Substitutions in a minibinder against an archaeal SseB family protein

The target, an archaeal SseB family protein or one domain of it: MDETTLKEWIINFVKNKDLMYRKLVSYEEAEKTVLFHFKDKDQAYFILPQLNQSIFLLIKEDGQKTIVCLASRDNLKFLIDNWSSFSVVNDLNFVFVSVQTNKRWIINPGVHSKICDDDSLVFGLESMYSATFES

The starting design, a 77-residue minibinder: NEEEEALEELDEWDLEEQLINARRYRAYVIREILRAAARGDEELLRKLRRELRKVEKFIRYLEERLEEARRRRRAEQ

The predicted pose of the binder on its target:
């Protein structure tokens, strides 16, 4: 249920966002993946409602990678606990989704690390998460 | 270098999402500045103000890149 619901959510999100850009050609669904074919590139979205160690196999692939997960404090903790591993990966995005409230938070650890201090990282991430999903 | 190249590869969509995120982080930093000022923690204030300047510079960079990307799209449409 969570995987199917989250997959449907992200497909609709990408399609609606693309109305402005008009670059989406097609997409292919697999069990835990959606591969979007744009005019200028392909993007793989991996559906992982609860983040876990399997993500490390997924992020070894070249190209732009997006991990789609539920908005939860457990998933936020996983992101924070593994930040040093994620922040060195090029072209990696996390999409945190609250299907019930139709809210999302997208974070690129590599990009975010360029603007935050190490001392501010955890509280900053917690603040951004809370502002999005708990306000 | 690699950092600049990675940022240069961001398309209009990615630039918009990074800008949203950077503005959220700026809001956090500003809140922390207000709290540090209320406590009189001058060392933390100096640190946070440096961080704010870094974030604002990054936001301006993203805004410039996003405007360029939008001009290119409109010219092609």

The site combined a helical patch (Phe13 to Tyr21), a strand (Arg104 to Ile107) and a largely helical stretch (Val111 to Thr132) of the target. The binder's second helix lay across all three, while its first and third helices approached target Val111 and Ile115. All structures and binding outcomes here were computed, not measured. Each step was compared with the incumbent, the best design up to that point.

Step 1, Y25F, ranked worse. Binder Tyr25 had packed against target His112, Ile115, Cys116, Gly124 and Met128. Without the hydroxyl, the ring lay against target Phe123, Gly124 and Ser127 in a shifted pose, suggesting that a polar group mattered here.

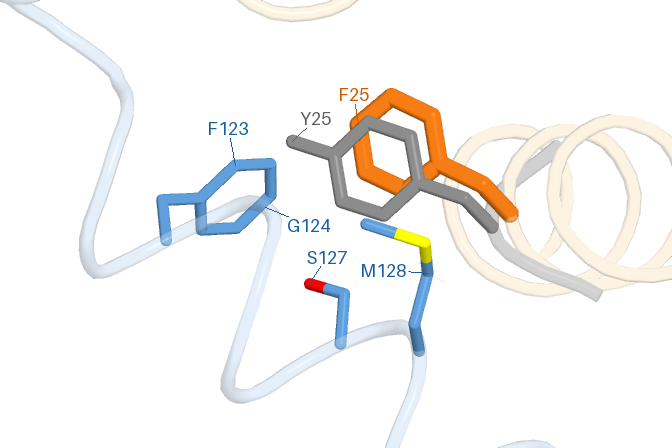
Y25F near target Phe123, Gly124, Ser127 and Met128, with the old binder overlaid on the new pose (old side chain gray, new orange, target blue). Only one of the repeated predictions is pictured each time, with dashes for its possible hydrogen bonds; a bond that most other predictions lack is treated as absent in the text.

In step 2, W13E was predicted to bind more weakly. Binder Trp13 had covered target Phe13, Val14, Lys17 and Tyr21, whereas glutamate reached only the last two. A small charged side chain probably could not replace the indole's broad nonpolar face.

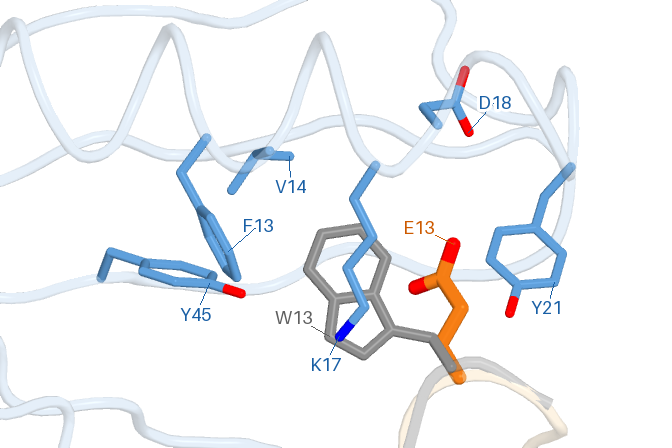
W13E beside target Phe13, Val14, Lys17, Asp18 and Tyr21.

Step 3, E9L, left the ranking about the same. Leucine removed a like-charge pairing between the binder's first helix and target Asp91 but made little contact itself. It was not retained.

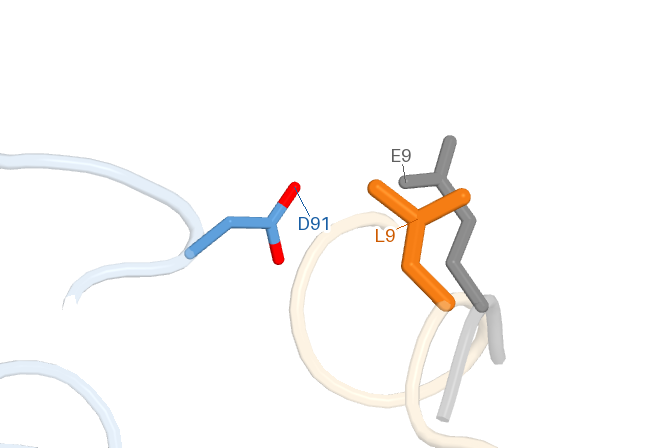
E9L beside target Asp91.

Step 4, Y25H+K54R, ranked better and became the incumbent. The pose shifted, and binder His25 left the tyrosine's site to hydrogen-bond with target Ser127 while still packing on Met128. Binder position 54, in the third helix, moved from target Ile115 to Cys116. Histidine offered a polar bond that phenylalanine could not, but neither substitution was tested alone.

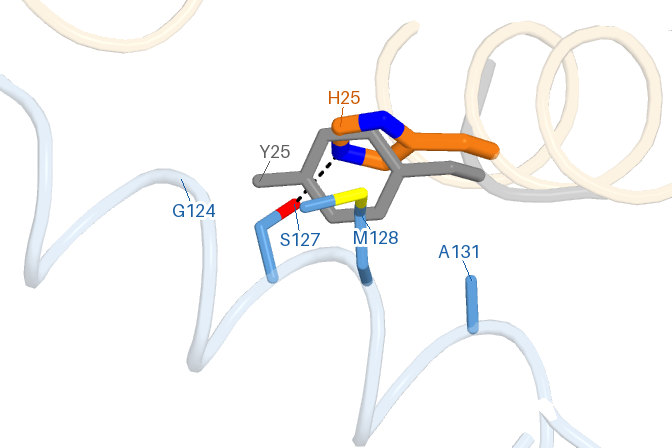
Y25H near target Gly124, Ser127, Met128 and Ala131, with the old binder overlaid on the new pose.

For step 5, W13R+E16R, predicted affinity was much lower. Binder Arg13 formed a salt bridge with target Asp18, but lost Val14 and approached the like-charged Lys41. Binder Arg16 gave up the glutamate's salt bridge to target Lys17. Both added positive charge near target lysines, a plausible cost.

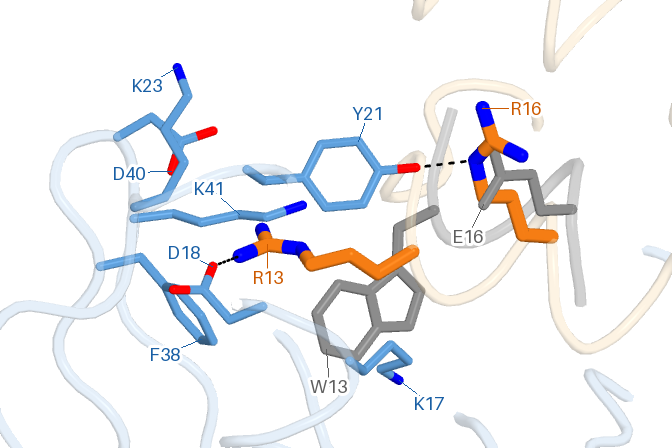
W13R+E16R among target Lys17, Asp18, Tyr21, Phe38 and Lys41.

Step 6, W13E+R23K+K47R, ranked far worse. Binder position 23 had no stable target contact either way, and position 47 stayed against target Phe123. The clearest change was at binder position 13, which lost target Val14 and Asp18.

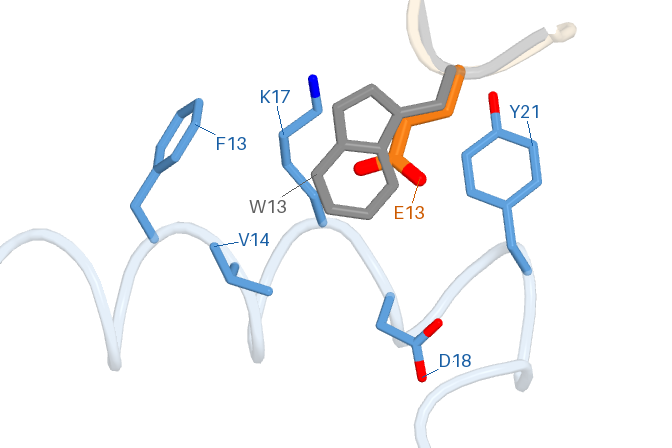
W13E beside target Phe13, Val14, Lys17, Asp18 and Tyr21.

Step 7, L44I+E51Q, was predicted to be severely damaging. In the binder's third helix, Ile44 lost the leucine's contact with target Phe123, while Gln51 packed on a ring that glutamate had only grazed. Binder Arg50 also lost its salt bridge to target Asp119. Either substitution could have been responsible.

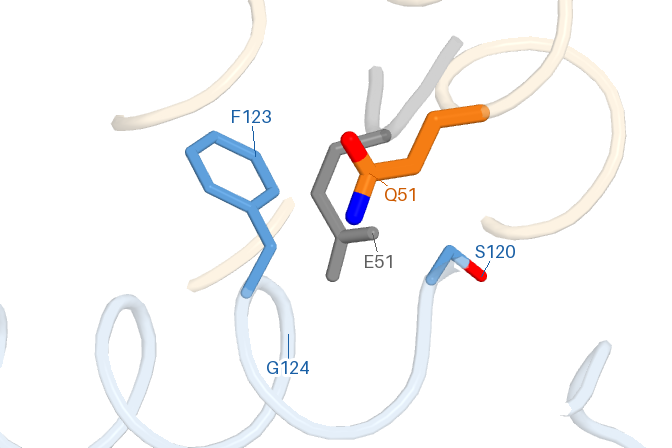
E51Q beside target Ser120, Phe123 and Gly124.

In step 8, E12F+W13Y+R24N was predicted to bind worse. Binder position 12 stayed on target Tyr21, and binder Tyr13 hydrogen-bonded to target Asp18 and reached Phe38 but lost Val14. Binder Asn24, apparently too short, lost the arginine's hydrogen bond to target Thr132 and most of its packing.

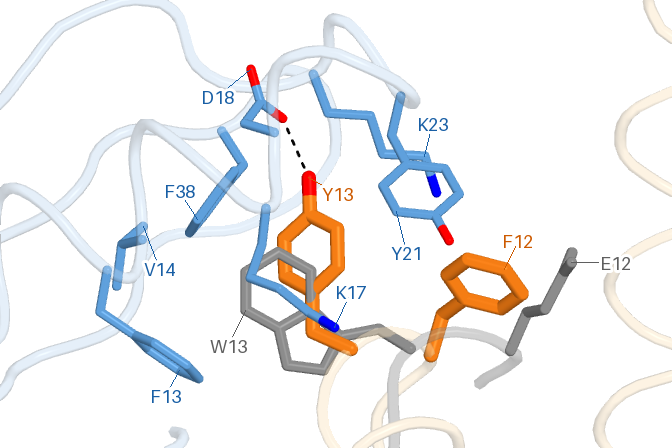
E12F+W13Y near target Val14, Lys17, Asp18, Tyr21 and Phe38.

Step 9, A6I, ranked worse. Both side chains packed on target Lys114, so the extra bulk in the binder's first helix found no new partner. Binder Trp13 lost contact with target Asp18, but the contacts gave no clear explanation.

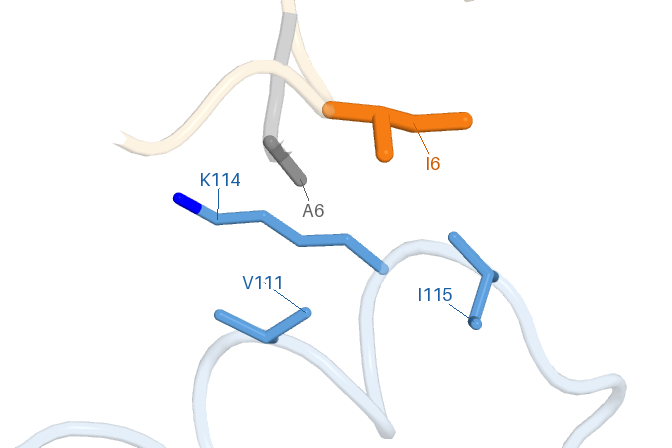
A6I beside target Val111, Lys114 and Ile115.

Predicted affinity in step 10, R24K, was far lower. Binder Lys24 kept the charge and the hydrogen bond to target Thr132, but exchanged packing on Ala131 and Thr132 for Met128 as the pose shifted. Arginine's length and flat guanidinium group probably helped seat the second helix.

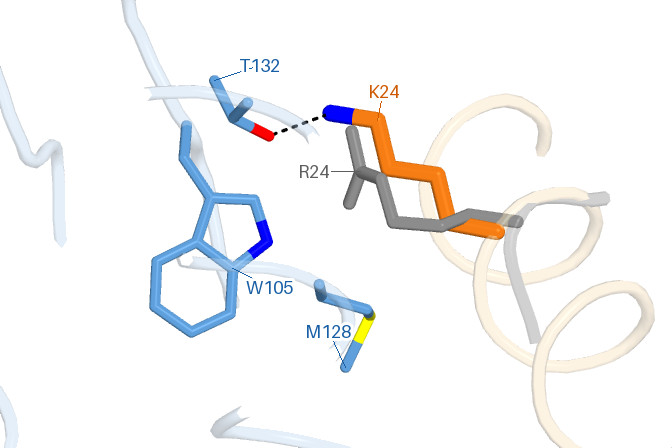
R24K near target Trp105, Met128 and Thr132, with the old binder overlaid on the new pose.

Step 11, E2D+E3Q+Q18Y, was predicted to be tolerated, with no clear gain, and was not retained. Binder position 2 still skimmed target Lys114, and position 3 stayed on Ile115. Binder Tyr18 traded a hydrogen bond to the target backbone at Ile106 for one at Asn108, and packed on Val111.

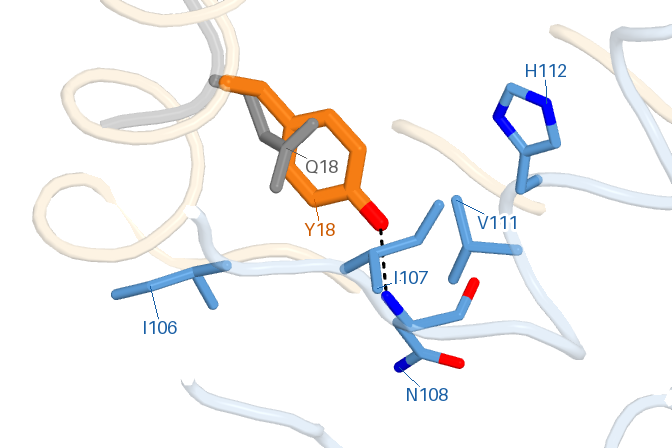
Q18Y beside target Ile106, Asn108, Val111 and His112.

Step 12, E3L, was predicted to bind more tightly and became the incumbent. Glutamate had packed on target Ile115; leucine covered Lys114 as well, and binder Phe58 gained contact with target Val111. A nonpolar side chain probably suited the isoleucine and the lysine's aliphatic stem better than a polar one.

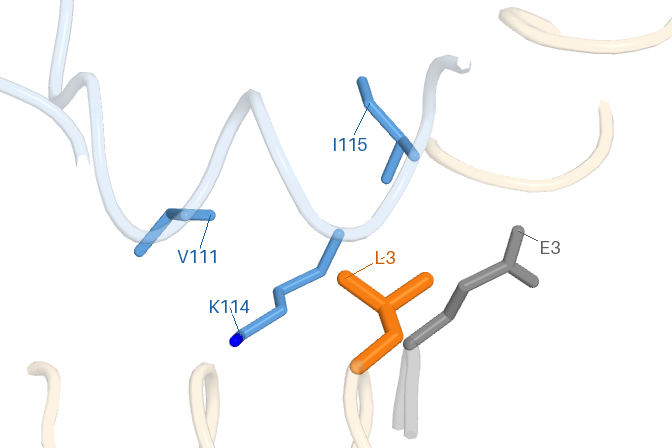
E3L beside target Val111, Lys114 and Ile115.

Step 13, W13E+Q18N, ranked far worse. Binder position 13 lost target Phe13, and the shortened Asn18 lost the glutamine's marginal contacts around target Ile106. The result was consistent with the earlier removals of the tryptophan.

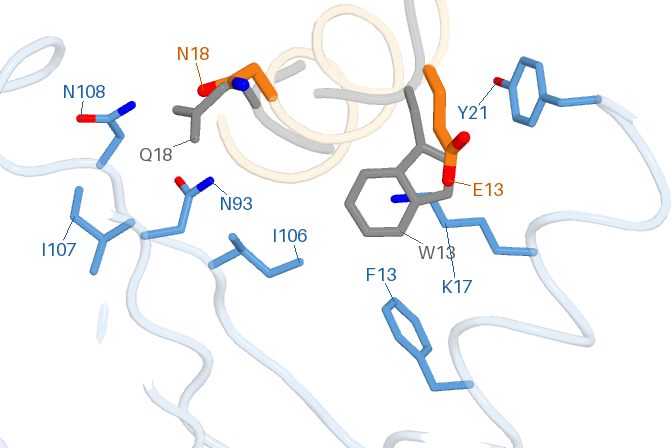
W13E+Q18N near target Phe13, Lys17, Tyr21, Ile106 and Asn108.

Step 14, E17N+I20E+R50K, was predicted to be damaging. Binder Asn17 kept its packing on target Ile106 but lost the glutamate's salt bridges to target Lys17 and Arg104. Binder Glu20 only brushed Arg104, and Lys50 lost slight contacts with target Asp119 and Ser120. The pose shifted, so the cause could not be localized.

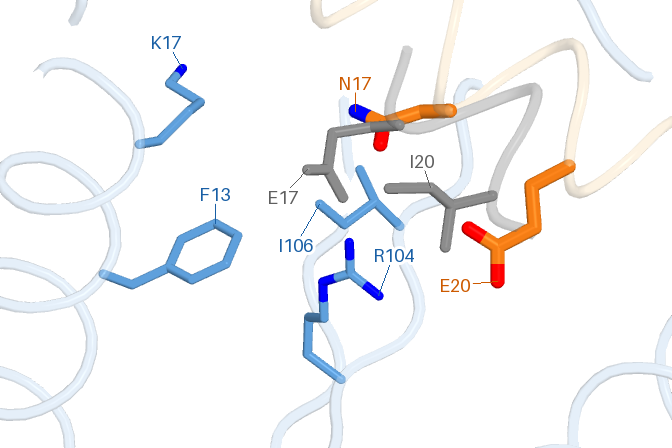
E17N+I20E beside target Phe13, Lys17, Arg104 and Ile106.

In step 15, E17N+N21D+V55T was predicted to be advantageous and became the incumbent. Binder Asn17 again gave up the salt bridges, but hydrogen-bonded to target Lys17. Binder Asp21 took over the bridge to target Arg104 while preserving the asparagine's contacts with Trp105 and the Ile106 backbone. Binder position 55 made no stable target contact before or after. Moving the acid one helical turn may have helped, though no substitution was isolated.

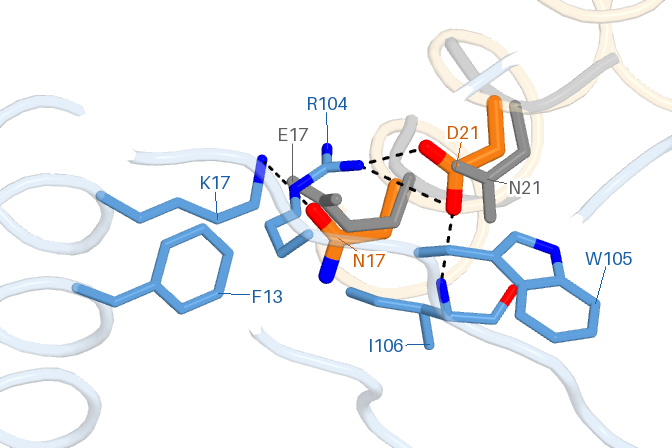
E17N+N21D beside target Lys17, Arg104, Trp105 and Ile106.

Step 16, A6I+W13E+K47R, was predicted to bind much more weakly. Binder Ile6 made little contact, and Glu13 again lost target Val14 and Asp18. Binder Arg47 left target Phe123 for a salt bridge with Asp117 and a hydrogen bond to Ser120, which apparently did not compensate.

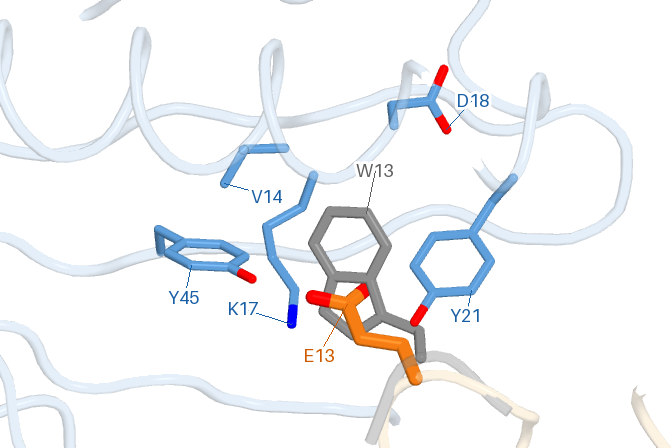
W13E beside target Val14, Lys17, Asp18 and Tyr21.

Step 17, N1D+I20E, ranked far worse. The binder's first residue stayed clear of the target. Binder Glu20 bridged target Arg104, which isoleucine had only grazed, but binder Asp21 lost its own bridge and the pose shifted. The neighboring acids may have competed for the arginine.

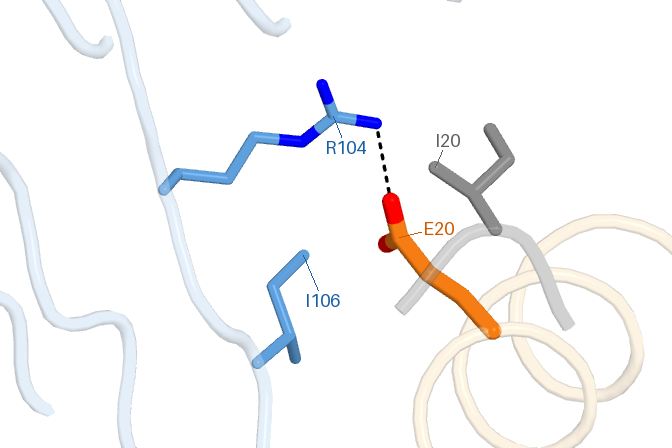
I20E beside target Arg104 and Ile106.

The best design came from step 15 and carried E3L+E17N+N21D+Y25H+K54R+V55T. It ranked far better than the start, with a confidently predicted interface.

Its sequence: NELEEALEELDEWDLENQLIDARRHRAYVIREILRAAARGDEELLRKLRRELRRTEKFIRYLEERLEEARRRRRAEQ

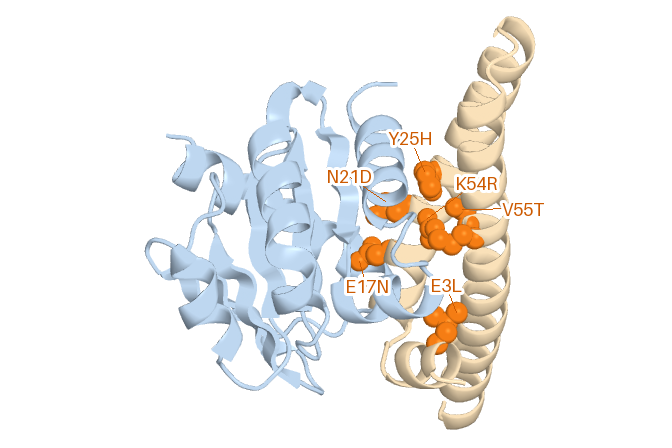
The final complex, with the target pale blue, the binder pale orange and the substituted side chains as orange spheres.

The predictions favored an interface carried mainly by the binder's second helix, with tryptophan at position 13 against target Val14, Lys17 and Tyr21, and arginine at 24 against target Ala131 and Thr132. Binder position 3 was best served by a nonpolar leucine over target Lys114 and Ile115. With less certainty, because they were tested in combination, the predictions favored a polar ring at binder position 25 facing target Ser127, asparagine at 17 paired with aspartate at 21 facing target Lys17 and Arg104, arginine at 54, and retention of Glu16, Leu44 and Glu51. They disfavored replacing binder Trp13 or shortening Arg24, phenylalanine at 25, isoleucine at 6 and, in both combinations tried, glutamate at 20.